Q: The target is Holliday junction resolvase: MKRSFNRDEFVGSLDSRQKGARYERELARKFRAEGYDARRGQQYCGANGDADVVGLPGIHVEAKRVDRLQLQNAMDQAVRDARPGELPAVFHRKNNCKTLVTMRIDDWFKIYREWEAGNEVD

The starting design is a 63-residue minibinder: MSRKKAYLLRQIKALEKDYKSLIRHAKEAKEAGDLEEAIDLAEGAVHVKAILDSFKEQYKKAQ

Structure prediction before any mutation:
């Protein structure tokens, strides 16, 4: 049985890589619109640490642009790659959906307690 | 100093640092020939400056 190169299969593979890179730029733009000095982690030298997007203080960002996300695997990767003191977070988006952020519940409460404290009436 | 005023001061200091850093990164990207990145970063700096100015105004009004 012969197998021949299929242009559509090749283009699909390149599209997946480009989709990931576009998503990282999208996230960096969103973070900058929120007031942070954010950039893609893939610099010329490739050495801005392990985060996919850098510049969100105290957060390790793992970015996933896929329709079938293995969320626990992505979360485990974020935990492994986070620097000491950073909270690992998975930012992820499916086709035609908004971005969601997933964090471990204990890490989420670190943020929640600060937000709640900021809402006290003077 | 009130908790609100202390919070605003922390945010202003962080926003000033981030603004300066975005301007520097935009300049570096321009010098490296990555004009699309330079424009993206400069636009980011405009956003950060607007937020910074808003927080400075809130700080002036806070007790």
């Amino acid at each position: 049985m012969k197998r021949s190169f299929n242009r559509d299969e090749f283009v699909g593979s390149l599209d997946s890589r480009q989709k990931g890179a576009r998503y990282e730029r999208e996230l960096a733009r969103k973070f900058r619109a929120e007031g942070y000095d954010a950039r893609r982690g893939q610099q010329y030298c490739g050495a801005n640490g392990d985060a996919d997007v850098v510049g969100l203080p105290g957060i390790h960002v793992e970015a996933k642009r896929v329709d079938r996300l293995q969320l626990q695997n992505a979360m485990d990767q974020a935990v492994r790659d986070a620097r000491p003191g950073e909270l690992p977070a998975v930012f992820h988006r499916k086709n035609n959906c908004k971005t969601l952020v997933t964090m471990r519940i204990d890490d989420w409460f670190k943020i929640y307690r600060e937000w709640e404290a900021g809402n006290e009436v003077d | 100093m009130s908790r609100k005023k202390a919070y605003l001061l922390r945010q202003i200091k962080a926003l000033e640092k981030d603004y300066k850093s975005l301007i520097r990164h935009a300049k570096e990207a321009k010098e490296a020939g990555d004009l699309e990145e330079a424009i993206d970063l400069a636009e980011g700096a405009v956003h950060v400056k607007a937020i910074l100015d808003s927080f400075k105004e809130q700080y002036k009004k806070a007790q």

A: All structures and binding effects here are computed predictions, not experimental measurements.

Q: The first trial is L22E, in the binder's first helix. Leu22 packs against the target's Arg32 and Asp37. What happens?

A: Predicted binding is weaker, and the starting design remains the template. No reliable pose emerges. Glutamate probably gives up nonpolar packing while bringing a negative charge close to Asp37.

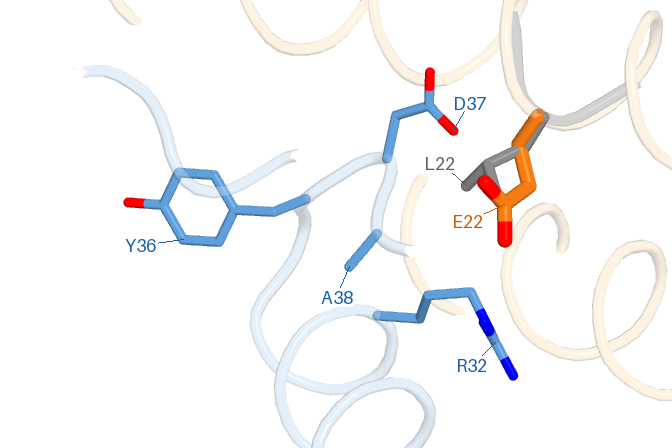
L22E overlaid on the earlier pose near target Arg32 and Asp37, with the old side chain gray, the new one orange and target residues blue. The close-ups each come from a single predicted structure, whose polar contacts are dashed; some don't hold up in repeat predictions, and the text doesn't count them.

Q: What about K5E+K20F? Neither first-helix lysine has a steady contact with the target.

A: Predicted affinity is higher, and both changes enter the template. The new residues make no steady contact either, so the interface doesn't explain the gain.

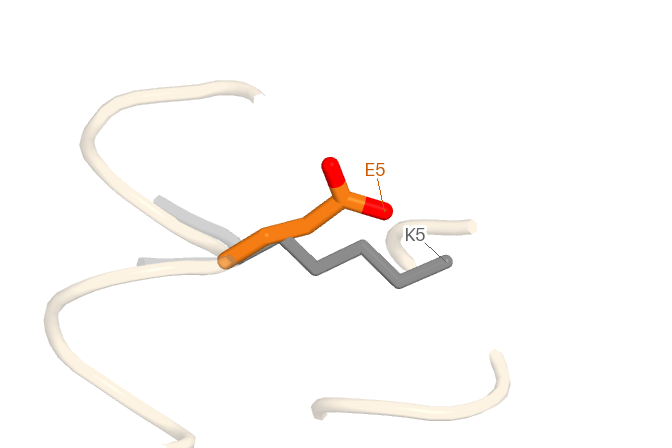
K5E, with no target residue near enough to draw.

Q: Next is R3K+S21G+E36A. Arg3 touches target Val121, Ser21 hydrogen-bonds to target Asp37, and Glu36, in the binder's second helix, has no steady partner.

A: Predicted binding is stronger, so all three are kept. Lys3 and Ala36 make no lasting contact, and Gly21 only grazes Asp37. The binder's His25 regains a hydrogen bond to Asp37, which may help, but no single change can be credited.

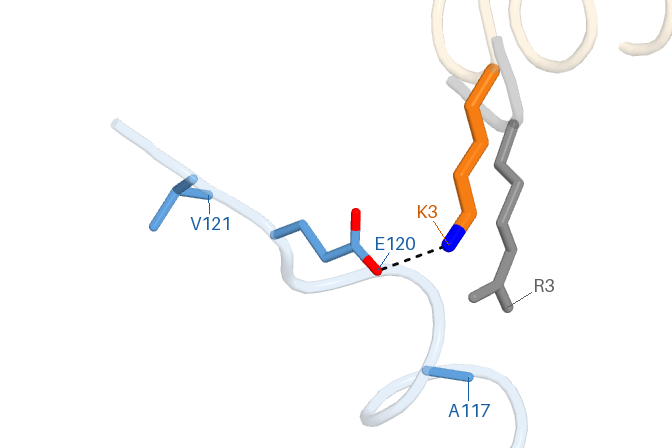
R3K near target Ala117, Glu120 and Val121.

Q: And G21I+V48L? Gly21 grazes target Asp37, while Val48, in the second helix, rests on target Gly35.

A: Predicted affinity is much lower, with no dependable pose, and the template stays. Both side chains grow, so crowding is plausible at either site.

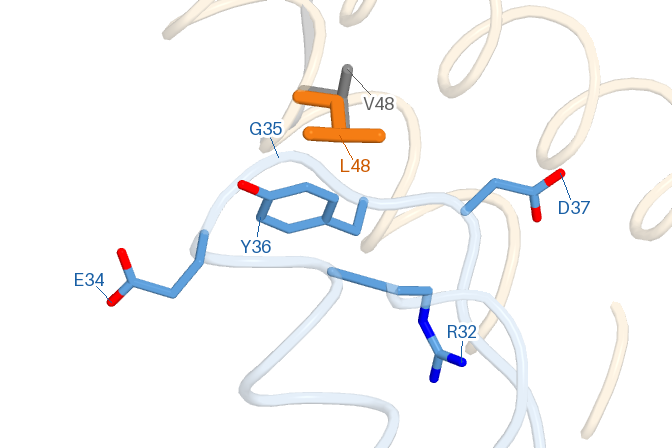
V48L overlaid on the earlier pose near target Arg32, Glu34 and Gly35.

Q: G21S+H25A restores the serine where Gly21 grazes target Asp37. It also replaces His25, which hydrogen-bonds to target Asp37 and Arg39 and packs on the latter.

A: The pair is dropped: predicted binding is far weaker and the pose is uncertain. Earlier templates accommodated serine, so losing histidine's polar ring is the likelier cause.

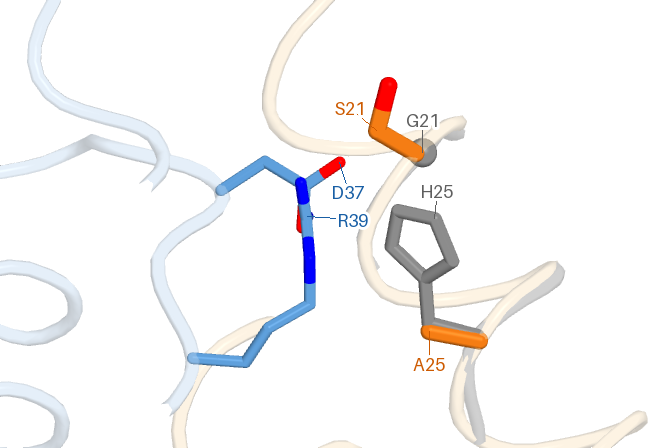
G21S+H25A overlaid on the earlier pose beside target Asp37 and Arg39.

Q: How does L15T+D18N fare? In the first helix, Leu15 packs on target Gly35, and Asp18 on target Tyr36 and Asp37.

A: It gives higher predicted affinity and becomes the template. Thr15 only brushes Gly35, while Asn18 keeps the packing and adds a hydrogen bond to Gly35's backbone. The neutral amide can donate that bond and probably relieves repulsion from Asp37, though its effect isn't separated from Thr15's.

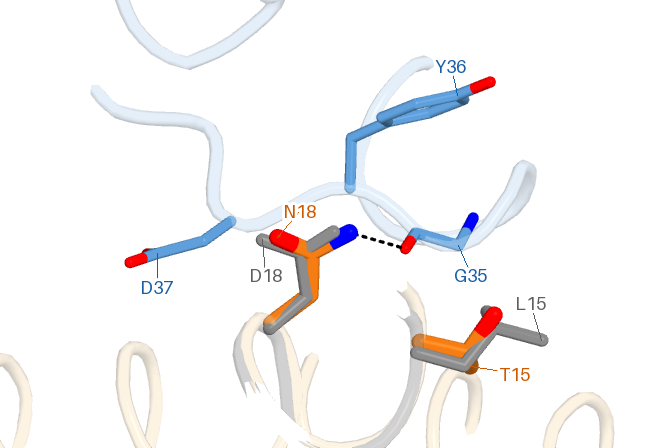
L15T+D18N beside target Gly35, Tyr36 and Asp37.

Q: N18L+L41F alters Asn18, with its bond to the target backbone, and second-helix Leu41, which packs on target Arg32.

A: Predicted binding is much weaker, so neither is kept. There is no trustworthy pose. Leucine's side chain cannot hydrogen-bond, and phenylalanine may be too bulky beside Arg32.

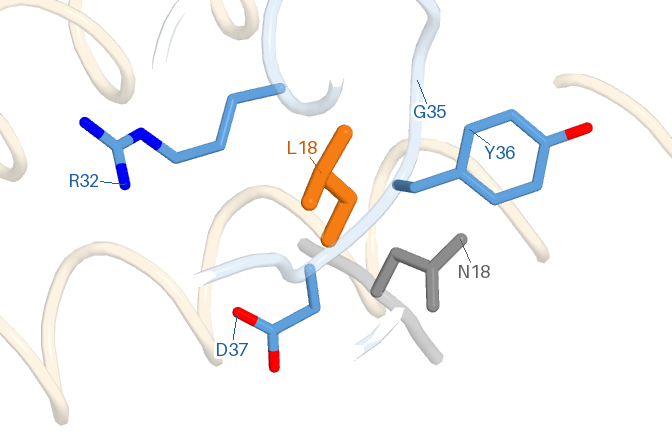
N18L near target Gly35, Tyr36 and Asp37.

Q: What does L22Y+V48I do? Leu22 lies against target Arg32 and Asp37, and Val48 against target Gly35.

A: It leaves predicted affinity far lower and the template unchanged. The binder has no convincing placement, perhaps because one or both larger side chains overfill a close fit.

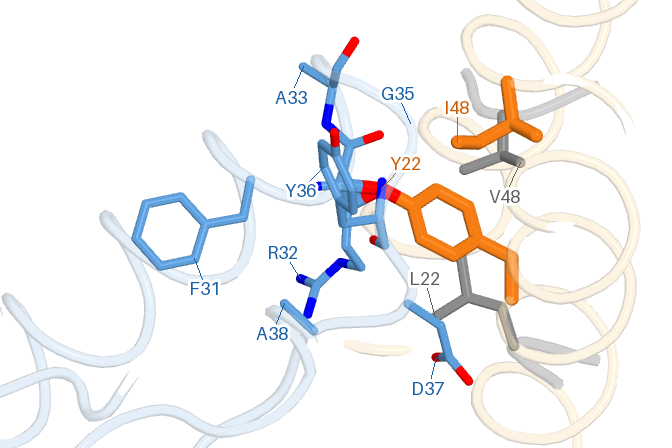
L22Y+V48I near target Arg32, Gly35 and Asp37.

Q: L22R puts a positive charge in place of the leucine touching target Arg32 and Asp37.

A: Predicted binding is far weaker, without a reliable pose, and Leu22 stays. Arginine could pair with Asp37 but would also sit near Arg32. Since glutamate loses too, this spot seems to prefer nonpolar packing to either charge.

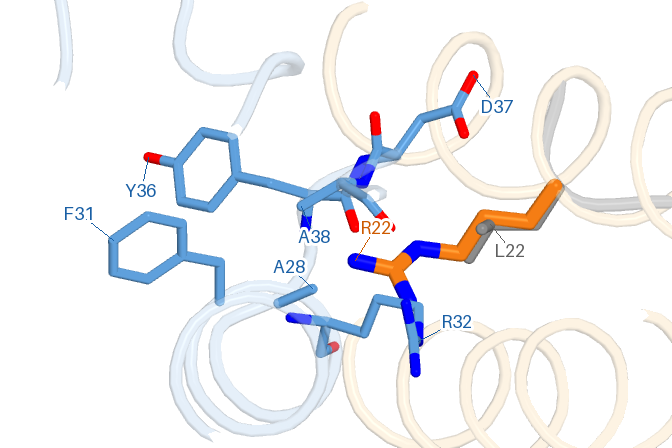
L22R overlaid on the earlier pose near target Arg32 and Asp37.

Q: And E37R? The binder's Glu37, in the second helix, makes only glancing contact with target Arg39.

A: Predicted affinity is much lower, so the glutamate remains. No pose is dependable, but the charge reversal plausibly turns attraction to Arg39 into repulsion.

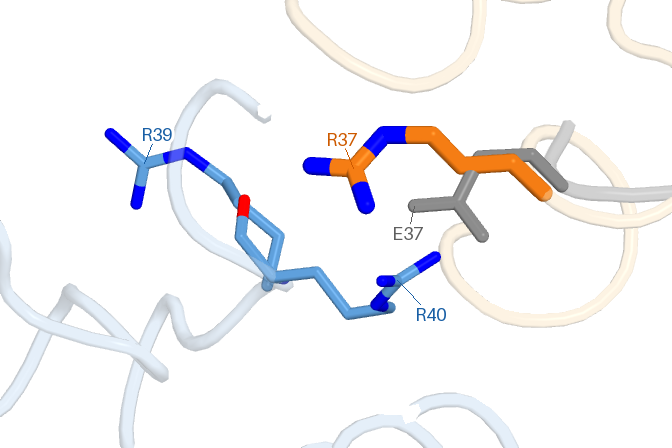
E37R overlaid on the earlier pose near target Arg39 and Arg40.

Q: H47M changes a second-helix histidine that packs on target Ala33.

A: Predicted binding is stronger, and Met47 joins the template. It packs on the same alanine, whose methyl group probably suits a flexible, nonpolar side chain better than a polar ring.

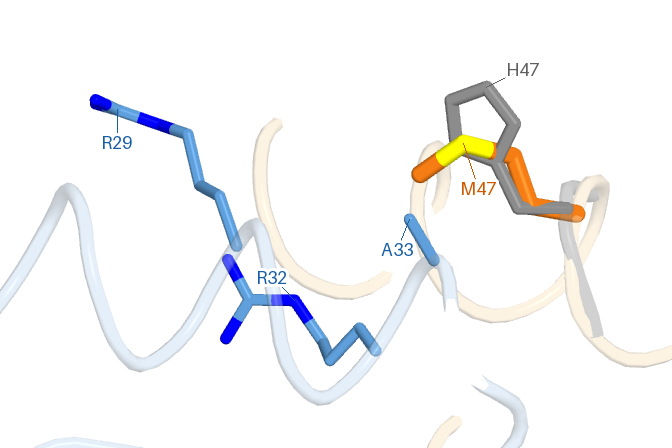
H47M beside target Arg29, Arg32 and Ala33.

Q: What of G21S+M47A, where Gly21 grazes target Asp37 and Met47 covers target Ala33?

A: Predicted affinity is lower, and the template holds. Ser21 hydrogen-bonds to Asp37, but Ala47 scarcely reaches target Arg32 and Ala33, and the binder's Ile51 loses its packing on target Glu34. The lost packing may outweigh the added bond.

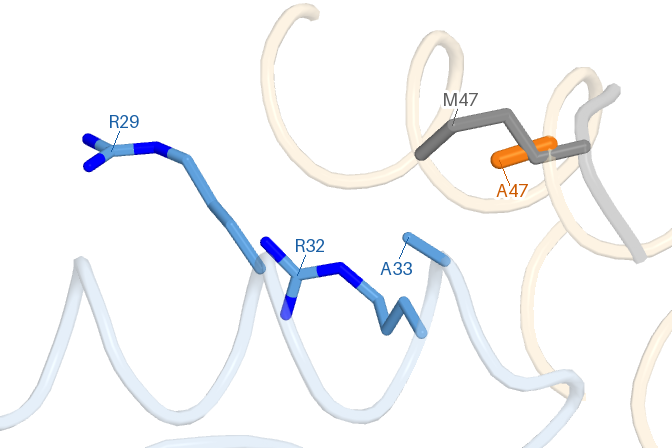
M47A near target Arg29, Arg32 and Ala33.

Q: Now S2Y+N18L+G44E. Ser2, in a loop, has no steady contact, Asn18 bonds to target Gly35, and second-helix Gly44 lightly touches target Arg32.

A: All three are discarded, as predicted binding is much weaker and no clear pose forms. Asn18's hydrogen bond is again impossible, and glutamate may not fit where glycine sat.

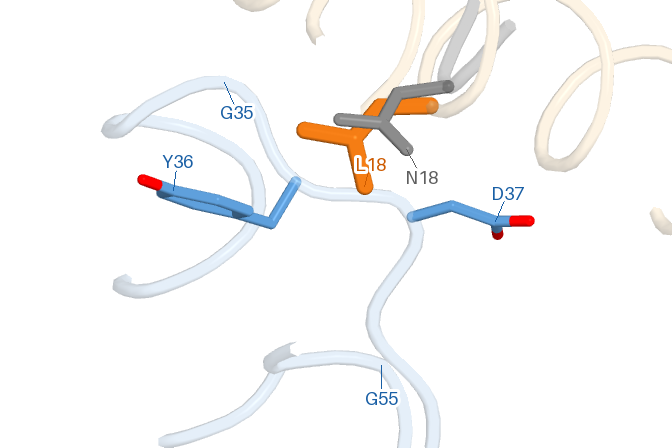
N18L overlaid on the earlier pose near target Gly35, Tyr36 and Asp37.

Q: How about K3A+N18I+L41N? Lys3 has no steady partner, Asn18 bonds to target Gly35, and Leu41 leans on target Arg32.

A: Predicted affinity is far lower, the pose is unresolved, and the template stands. Isoleucine removes a hydrogen-bond donor and asparagine replaces a nonpolar packing surface; either could be responsible.

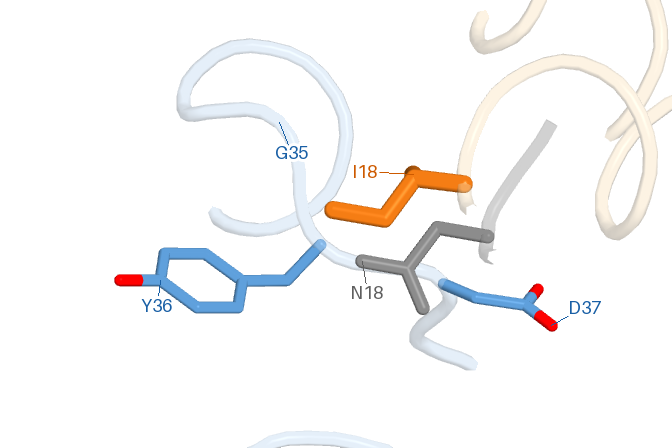
N18I beside target Gly35, Tyr36 and Asp37.

Q: G44S+V48L enlarges Gly44, which skims target Arg32, and Val48, which sits on target Gly35.

A: Predicted binding is much weaker, so the pair is set aside. Ser44 packs on Arg32 and hydrogen-bonds to it, Leu48 still meets Gly35, and the binder's Asn18 gains packing on Gly35 and a bond to target Asp37's backbone. However, binder Met47 and Ile51 lose target Ala33 and Glu34, suggesting that the added bulk displaces the second helix.

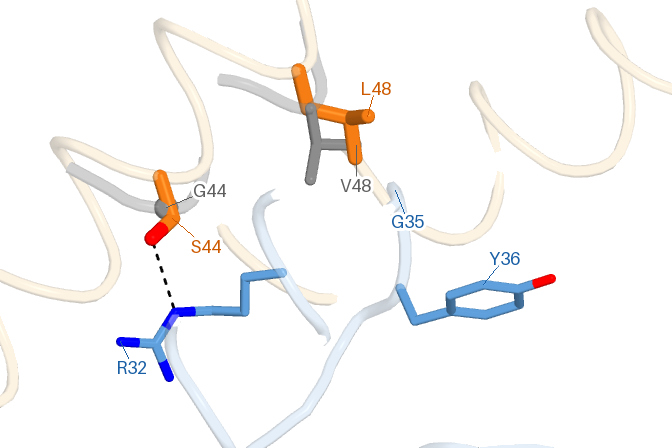
G44S+V48L beside target Arg32, Gly35 and Tyr36.

Q: L22R comes up again, now on the template with Met47. Leu22 still packs on target Arg32 and Asp37.

A: Once more predicted affinity is far lower, with no settled pose, and leucine is retained. Met47 apparently cannot offset a charge here.

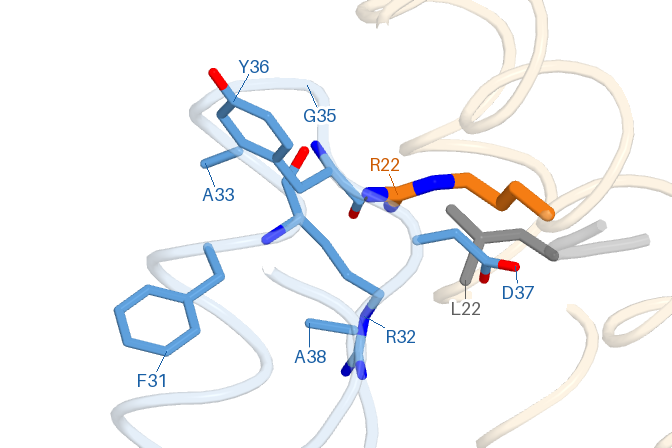
L22R near target Arg32 and Asp37.

Q: And N18R+V48L? Asn18 bonds to target Gly35 and packs on Tyr36 and Asp37, while Val48 rests on Gly35.

A: Predicted binding is far weaker, and neither is adopted. Arg18 keeps only the packing on Tyr36. Leu48 touches target Arg32 and Gly35, and binder Ile51 again loses target Glu34. Both the missing bond and a shifted helix may contribute.

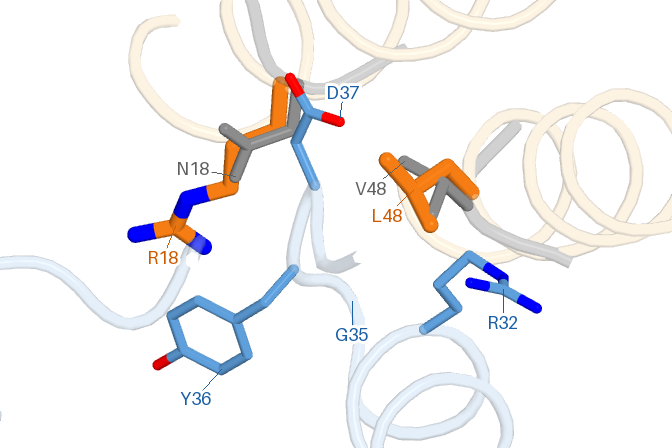
N18R+V48L near target Arg32, Gly35, Tyr36 and Asp37.

Q: L22R+H25Q replaces Leu22, against target Arg32 and Asp37, and His25, which bonds to Asp37 and packs on target Arg39.

A: Predicted affinity is much lower, no credible pose appears, and the template is unchanged. L22R alone does similar harm, so this says little about glutamine.

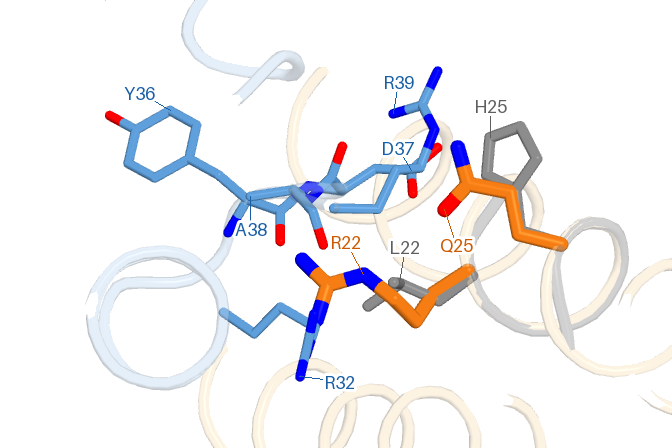
L22R+H25Q overlaid on the earlier pose near target Arg32, Asp37 and Arg39.

Q: Which design is best overall?

A: The template from the H47M trial, carrying R3K+K5E+L15T+D18N+K20F+S21G+E36A+H47M. Its interface is confidently modelled, and its predicted binding is far stronger than the starting design's.

Its sequence is: MSKKEAYLLRQIKATEKNYFGLIRHAKEAKEAGDLAEAIDLAEGAVMVKAILDSFKEQYKKAQ

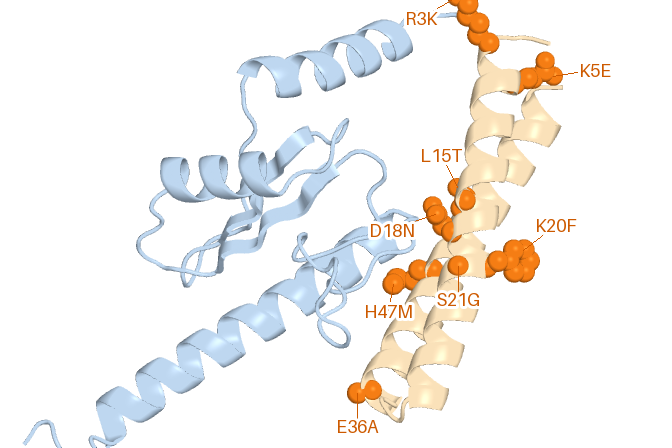
The final complex, with the target pale blue, the binder pale orange and side chains that differ from the start as orange spheres.

Q: What does this target want from a binder?

A: The predictions favor two helices covering the target's helix-and-loop stretch from Arg29 to Arg39. On the binder's first helix, they favor a neutral hydrogen-bond donor, Asn18, for Gly35's backbone, nonpolar Leu22 against Arg32 and Asp37, and His25 bonding to Asp37 and packing on Arg39.

On the second, Asp40 forms a salt bridge with target Arg29, and nonpolar Leu41, Met47, Val48 and Ile51 cover target Arg32, Ala33, Gly35 and Glu34, respectively. Asp40 and Ile51 are never varied, so only their contacts support them.

The predictions disfavor either charge at binder position 22 and arginine at binder position 37. Less certainly, because those changes come in combinations, they disfavor replacing Asn18 or Leu41, trimming His25 or Met47 to alanine, and adding bulk at positions 44 and 48.